The surface covered by the nanobody was a mostly helical face of a MADF domain-containing protein from butterflies (Papilionoidea), where acidic and basic side chains lay alongside small hydrophobic patches.

Target sequence: MAKWSEDKTIKFVSEYVVHKCLWNFKNHLYKNKQARHSSYTAIKEAMDIPGLDVNAVITEIKNIRSTYSQEVKKINDSMKSGAGADSIYRPSVKWFDILHDVLRSVNLENRRRVIWYDFFLT

Starting nanobody: EVQLVESGGGVVQPGGSLRLSCVASRITVSTYSMAWYRQTPGNQRDWLATILSNGNTFYADSVKGRFTVSRDNAKNTVYLQMNSLRPEDTALYYCRDYFENYWGQGTLVTVSS

Folding the sequences together gives this model.
Amino acid sequence: MAKWSEDKTIKFVSEYVVHKCLWNFKNHLYKNKQARHSSYTAIKEAMDIPGLDVNAVITEIKNIRSTYSQEVKKINDSMKSGAGADSIYRPSVKWFDILHDVLRSVNLENRRRVIWYDFFLT
Amino acid sequence: EVQLVESGGGVVQPGGSLRLSCVASRITVSTYSMAWYRQTPGNQRDWLATILSNGNTFYADSVKGRFTVSRDNAKNTVYLQMNSLRPEDTALYYCRDYFENYWGQGTLVTVSS
């Protein structure tokens, strides 16, 4: 698959975050296979990229979530070192904040750490 | 039911400016991200700009430096200030709510001499 532009990746993350069943474990459709498949199909259709199928959508979501988790870990590690606010890690991927905006509401452990990150950067 | 109502579209000459408004009901525009998209005939809706709950903004490269997204929480309204408009900016413009995934009806912007 060809490397996506930054704008396409932002678009992809924006389409992903509107499908709560794909990331909100408290959503009543989170374990519903039909709802999840419909959401993957909706993302595929919204992206309208030749050759993009549902399996590629699923793979890209996994990559996005893995990268997000790695960035959160870097933030948390930078806070544990006792460094001041000036040395707290700031993710460079622009889509991080879009995904972060929705995920902080559902992950209590990451939510507490992420609230500190938001505090230092606002 | 959530409603998003866009307004402010119209006909403008190249180099001109317009300000689009998106008034929301039954959701609060500051709770989750809000975004602007545009659509030309035969194409999918293209992302233009996002404003996060914390007020931070992001722009597509095609509009960076010319468009500004903002919001007025007291009026429950999101704005798109469009400057230095070009004929290729001619499109139907939509706002989108990322909380419940609602769209407005769109407002038409035509840039022609």
């Amino acid at each position: 698959m060809a490397k996506w532009s930054e704008d396409k990746t932002i678009k992809f993350v924006s389409e992903y975050v509107v499908h709560k069943c794909l990331w909100n474990f408290k959503n009543h459709l989170y374990k519903n296979k039909q709802a999840r498949h419909s959401s993957y199909t909706a993302i595929k259709e919204a992206m309208d990229i030749p050759g993009l199928d549902v399996n590629a959508v699923i793979t890209e979501i996994k990559n996005i979530r893995s990268t997000y988790s790695q960035e959160v870990k870097k933030i948390n590690d930078s806070m544990k070192s006792g460094a001041g606010a000036d040395s707290i890690y700031r993710p460079s991927v622009k889509w991080f904040d879009i995904l972060h905006d929705v995920l902080r509401s559902v992950n209590l452990e990451n939510r507490r750490r992420v609230i500190w990150y938001d505090f230092f950067l606002t | 039911e959530v409603q998003l109502v866009e307004s402010g579209g119209g006909v403008v000459q190249p180099g001109g400016s317009l300000r689009l408004s998106c008034v929301a009901s039954r959701i609060t525009v500051s709770t989750y991200s809000m975004a602007w998209y545009r659509q030309t005939p035969g194409n999918q809706r293209d992302w233009l700009a996002t404003i996060l709950s914390n007020g931070n903004t992001f722009y597509a490269d095609s509009v960076k430096g010319r468009f500004t997204v903002s919001r007025d929480n007291a009026k429950n309204t999101v704005y798109l200030q469009m400057n230095s408009l070009r004929p290729e900016d001619t499109a139907l413009y939509y706002c989108r709510d990322y909380f419940e995934n609602y769209w407005g009806q769109g407002t038409l912007v035509t840039v022609s001499s």

The binder met this face with all three complementarity-determining regions (CDRs) and part of its framework. Residues are numbered sequentially along each chain, not by an antibody scheme, and belong to the binder unless marked as the target's. Every structure and effect on binding came from computational prediction, not measurement. Each variant was made from and compared with the current lead, initially the starting nanobody, and its swaps were discarded unless stated otherwise.

## Y98R

Y98, in CDR3, hydrogen-bonded to target S14 and rested against target S14 and V18. Swapping it for arginine caused a large predicted loss. The variant could not be placed reliably on the target, possibly because a flexible, charged chain was a poor substitute for a ring lying against a helix.

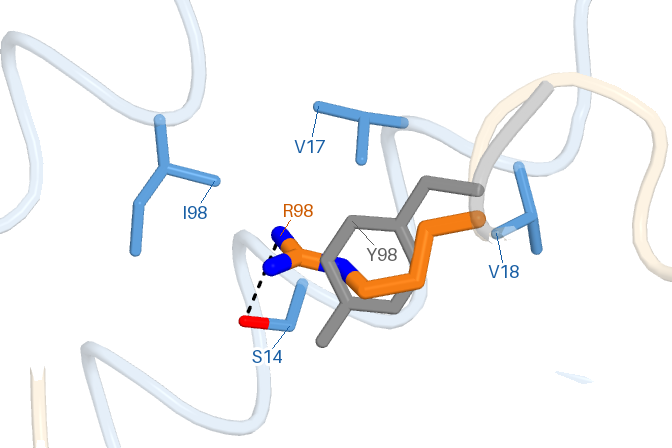
Y98R near target S14, V17, V18 and I98, with the old side chain in gray, the new one in orange and target residues in blue. Throughout, dashed lines are the polar contacts of just the one model drawn; only those that persist from model to model count as bonds in the text.

## R96K+Y98T

Lysine replaced CDR3 residue R96, which formed a salt bridge with target E15 and touched target V18, while threonine replaced the Y98 ring beside target S14 and V18. Predicted binding was sharply reduced, and no dependable arrangement of the complex emerged. Both swaps shortened side chains facing the same helix, but their effects could not be separated.

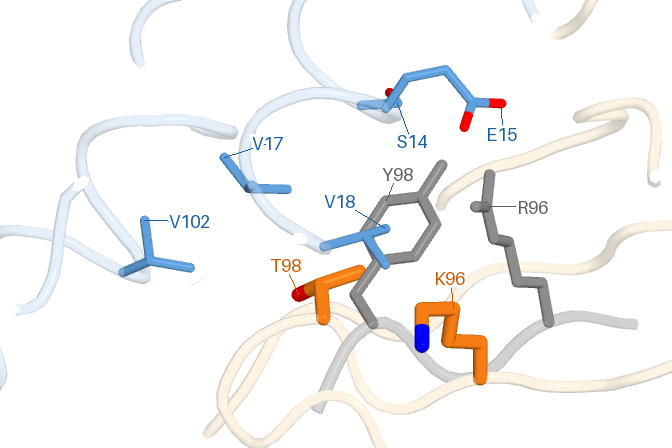
R96K+Y98T with target S14, E15, V17, V18 and V102.

## S33N

In CDR1, S33 hydrogen-bonded to target D101 through both backbone and side chain. Asparagine here brought a large predicted loss. It only grazed target I98, D101 and V102, and contacts shifted elsewhere: Y98 lost its hydrogen bond to target S14, while Y37 and N56 gained bonds to target E15 and D97, respectively. The amide probably had the wrong geometry to engage target D101.

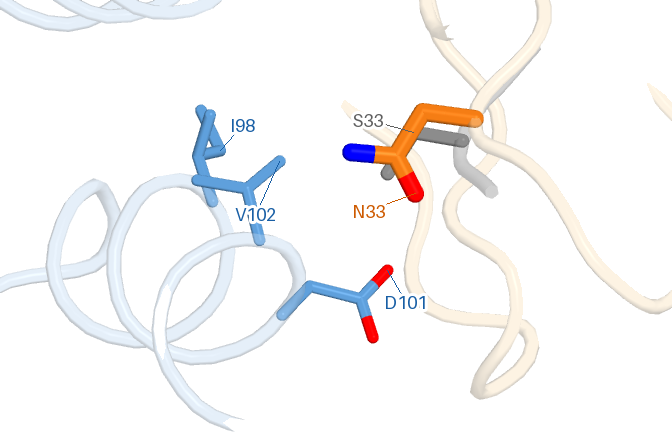
S33N with target I98, D101 and V102.

## F99S

F99, in CDR3, held target K20 through a backbone hydrogen bond. With serine in its place, predicted binding was reduced. That bond survived, although framework residue R45 lost its backbone bond to target K11. A larger, nonpolar side chain may have helped to seat the loop.

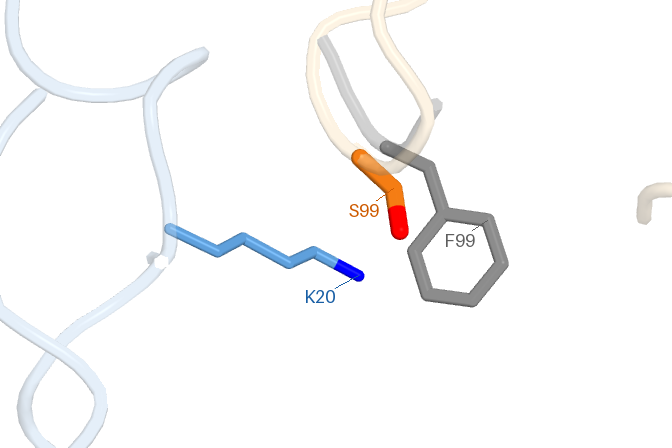
F99S beside target K20.

## Y98T+N101Y

These swaps altered CDR3 residues that both leaned on target V18, with Y98 also bonded to target S14. The result was a large predicted loss, and the binder's position became uncertain. Removal of the Y98 ring was a plausible cause, given the earlier variants, though crowding by the new tyrosine could not be excluded.

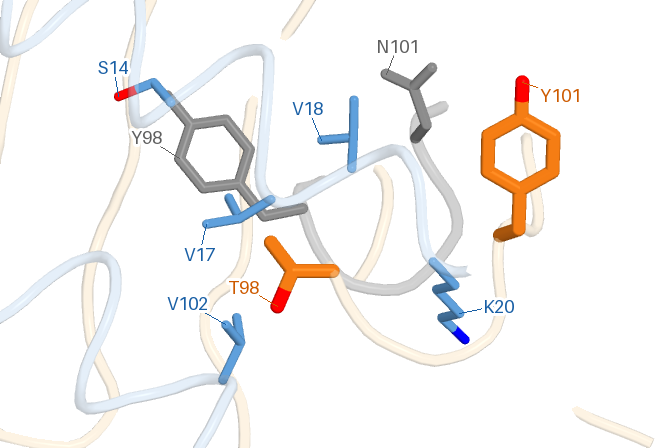
Y98T+N101Y with target S14, V17, V18, K20 and V102.

## S53Y

S53, in CDR2, hydrogen-bonded to target D101 and R104. Introducing tyrosine reduced predicted binding. The ring lay against the same residues without bonding to them, suggesting that this charged spot was better served by a small, well-placed hydroxyl than by added bulk.

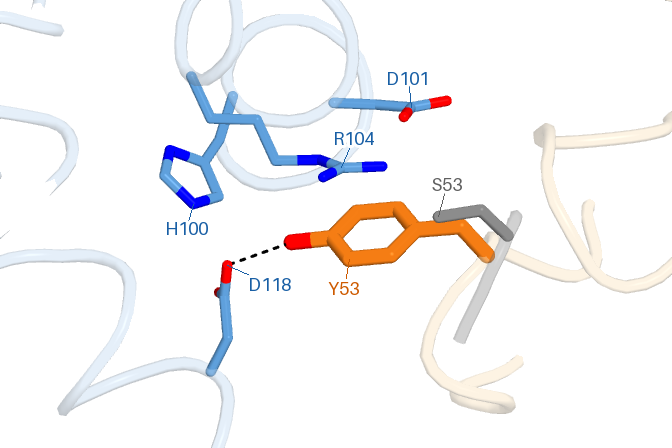
S53Y with target H100, D101, R104 and D118.

## E100F

The CDR3 glutamate E100 formed a salt bridge with target K20. Predicted binding fell steeply when it became phenylalanine. The ring scarcely reached the lysine, and the R45 backbone bond to target K11 disappeared. Loss of the charge pair was the simplest explanation.

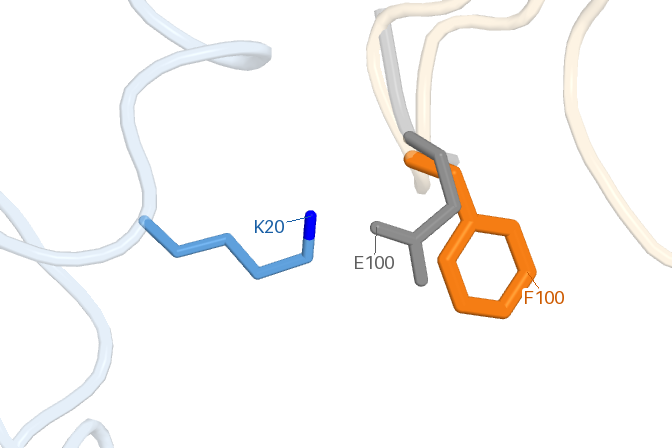
E100F beside target K20.

## S33Q

Glutamine was next placed at S33, the CDR1 hydrogen-bond partner of target D101. Predicted binding was essentially unchanged. Q33 lay against target D101, hydrogen-bonded to it and also bonded to the backbone of target I98, while F58 lost contact with target K94. Its extra reach over asparagine apparently preserved the polar link, so bonding seemed to matter more here than size.

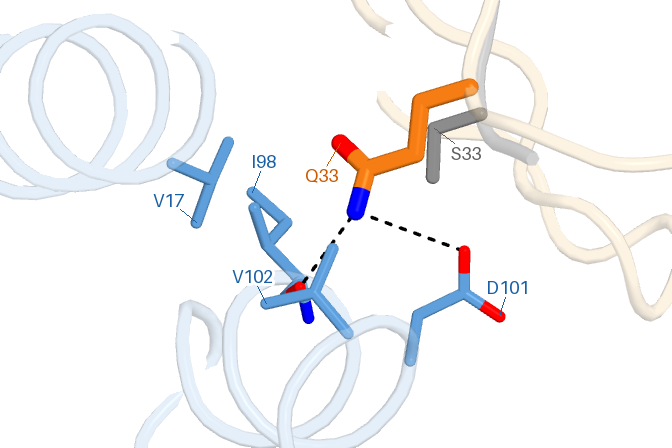
S33Q with target V17, I98, D101 and V102.

## N56R+F58L

In CDR2, N56 had no consistent partner, whereas F58 rested on target K94 and D97. Changing them to arginine and leucine gave a predicted gain, and this variant became the current lead. R56 formed a salt bridge with target D97, despite the nearby positive charge of target R90, and L58 settled against target K94 and I98. Either the charge pair or the aliphatic packing could have been responsible, since neither swap was tested alone.

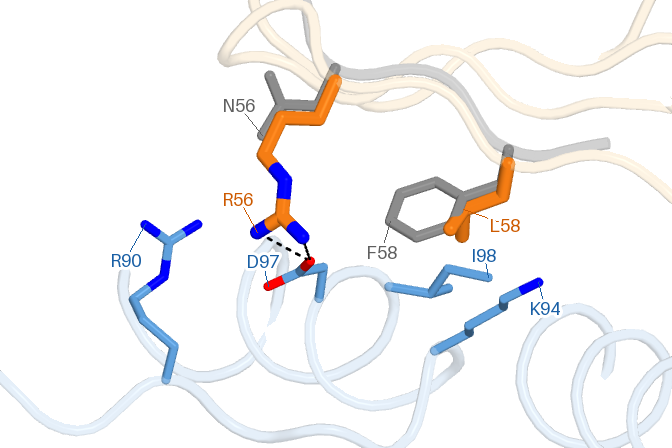
N56R+F58L with target R90, K94, D97 and I98.

## Y59W+E100D

Y59, in CDR2, only brushed target D7, while E100 paired with target K20. Tryptophan and aspartate at these positions left predicted binding about the same. D100 kept the salt bridge, and W59 made a backbone hydrogen bond to target K94. Unless the swaps offset each other, charge mattered more than length at binder position 100.

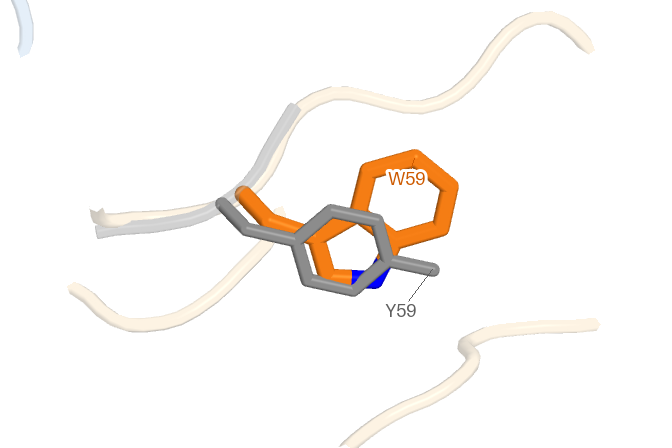
The Y59W swap, with no target residue close enough to be drawn.

## S53R+R96Q

In the current lead, S53 bonded to target D101 through backbone and side chain, and R96 paired with target E15 while touching target V18. A large predicted loss followed their replacement. R53 formed a salt bridge with target D101 and bonded to its backbone, but Q96 lost the bridge to target E15 and hardly met target V18. The S33 backbone bond to target D101 and the Y98 contact with target V18 also vanished. The new charge pair seemingly could not make up for the old one, although either swap may have done harm.

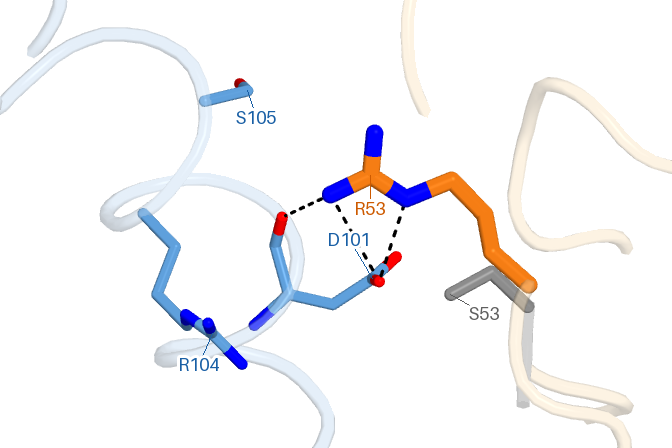
The S53R swap with target D101, R104 and S105.

## L58N

The recently introduced L58 sat against target K94 and I98. Exchanging it for asparagine produced a predicted loss. N58 kept only a glancing contact with target K94, and S53 lost its backbone bond to target D101. As leucine and asparagine are similar in size, the result pointed to a preference for nonpolar surface beside the target's isoleucine and the hydrocarbon stem of its lysine.

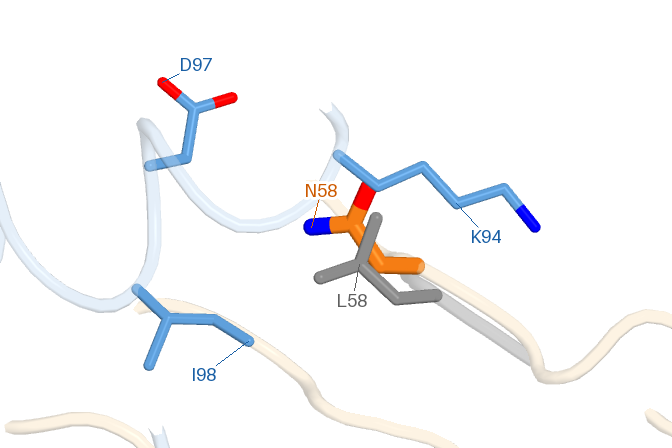
L58N with target K94, D97 and I98.

## T50E

T50, in CDR2, made marginal contact with target I98. Predicted binding was reduced with glutamate, even though the longer side chain pressed against that isoleucine. Framework contacts rearranged: D46 lost its salt bridge to target K11 and D61 its backbone bond to target D7, while Q44 gained bonds to target K11 and A46. Placing a carboxylate against a hydrophobic residue may have cost more than the added contact returned.

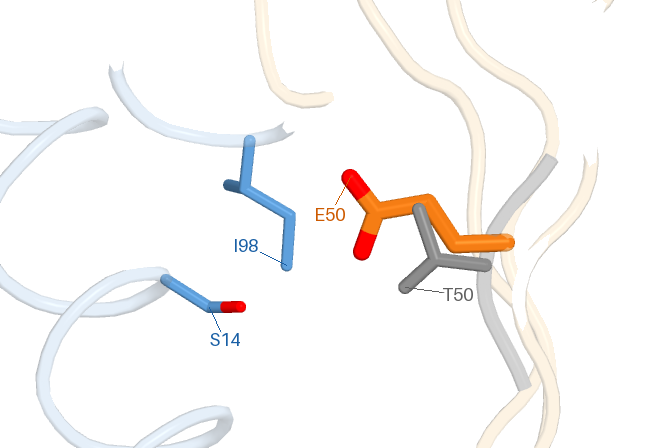
T50E with target S14 and I98.

## L52F

L52, also in CDR2, nestled against target D97 and I98. Enlarging it to phenylalanine led to a predicted loss. The ring kept those neighbours and L58 gained contact with target I10, but hydrogen bonds from R45, S53 and Y98 to target K11, D101 and S14, respectively, were lost. The bulkier residue may have nudged the binder out of register.

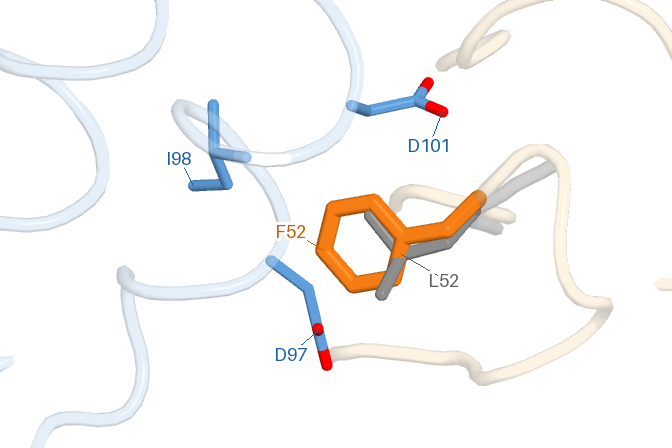
L52F with target D97, I98 and D101.

## R96S

Here R96, the partner of target E15 and V18, was changed on its own to serine. Predicted binding was greatly reduced, with no trustworthy placement of the binder. Serine has neither the reach nor the charge to pair with target E15, which supported a central role for this arginine.

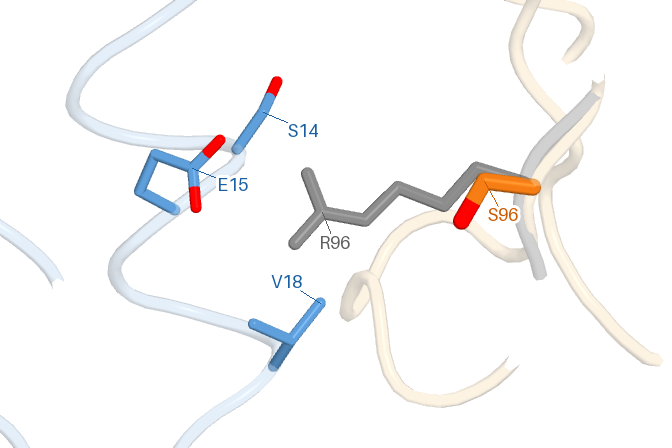
R96S laid onto the pose of the current lead, with target S14, E15 and V18.

## Y59F

This swap removed the hydroxyl of Y59, which lay just within reach of target D7. No appreciable predicted gain or loss resulted. F59 had no persistent target contact, consistent with a peripheral position that accepted different aromatic rings.

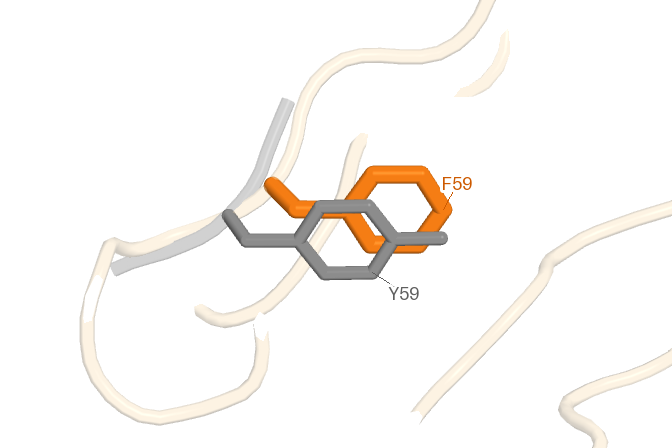
Y59F, with no target residue near enough to be shown.

## F99L

In the current lead, F99 both rested on target K20 and bonded to it through the backbone. Leucine left predicted binding effectively unchanged. Only the backbone bond remained, as it had with serine, so direct contacts did not explain the difference between those swaps. Hydrophobic bulk may instead have supported the shape of CDR3.

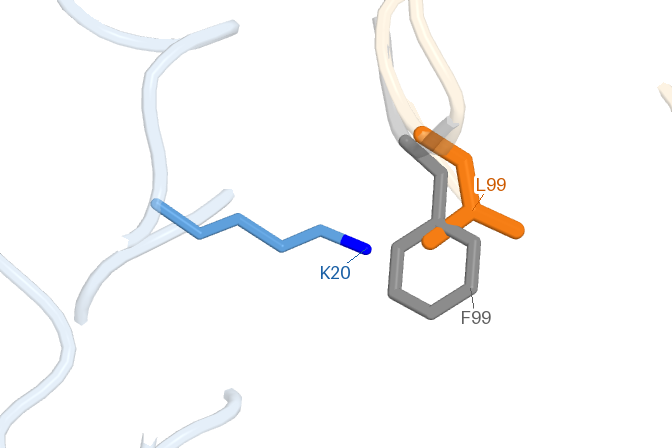
F99L beside target K20.

## Y32V

Y32, in CDR1, had lain against target V102 at the start but now only skimmed target D101. Valine improved predicted binding and was carried into the current lead. V32 touched target D101 just as lightly, and the backbone bonds from S33 and S53 to that aspartate were lost. The contacts offered no explanation for the gain.

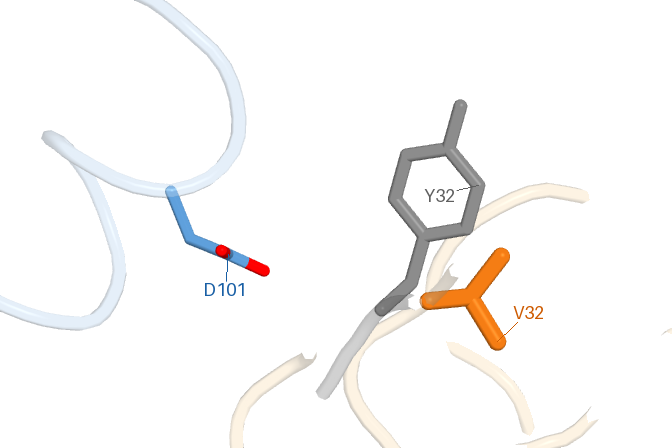
Y32V beside target D101.

## L52I

L52, by now in contact with target D97, I98 and D101, was exchanged for its isomer isoleucine. The swap yielded a predicted gain and was retained. I52 touched the same residues, while S33 recovered its backbone bond to target D101. Branching nearer the backbone may have refined the fit without the bulk of phenylalanine.

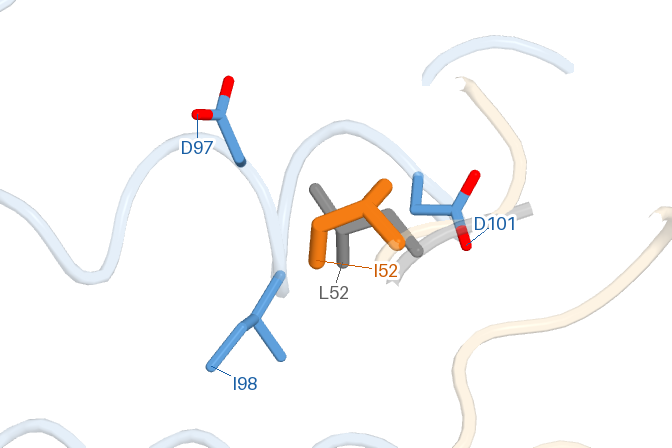
L52I with target D97, I98 and D101.

## The resulting design and the target's preferences

The best design overall carried Y32V+L52I+N56R+F58L. It showed a large predicted gain over the starting nanobody, and its interface was modelled with confidence.

Final sequence: EVQLVESGGGVVQPGGSLRLSCVASRITVSTVSMAWYRQTPGNQRDWLATIISNGRTLYADSVKGRFTVSRDNAKNTVYLQMNSLRPEDTALYYCRDYFENYWGQGTLVTVSS

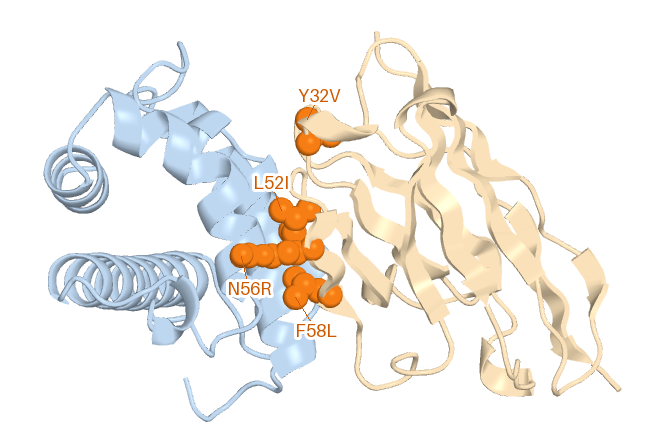
The final complex, with the target in pale blue, the binder in pale orange and side chains that differ from the start as orange spheres.

In CDR3, the predictions favored keeping the original chemistry: R96 opposite target E15, the Y98 ring against target S14, V17, V18 and I98, a sizeable hydrophobic residue at position 99, and an acid at position 100 opposite target K20. Around target D101, they favored well-placed hydrogen-bonding groups, namely serine or glutamine at binder position 33 and serine at 53. Target I98 was best matched by medium-sized aliphatic residues, I52 and L58, the latter introduced together with R56 opposite target D97. Valine was preferred to tyrosine at binder position 32 for reasons that remained unclear, and position 59 tolerated each aromatic residue tried.

The changes to avoid, according to the predictions, were removing the CDR3 salt bridges or the Y98 ring, placing asparagine at binder position 33 or serine at 99, adding aromatic bulk at 52 or 53, and presenting an acid at 50 or a polar amide at 58 to the hydrophobic patch around target I98.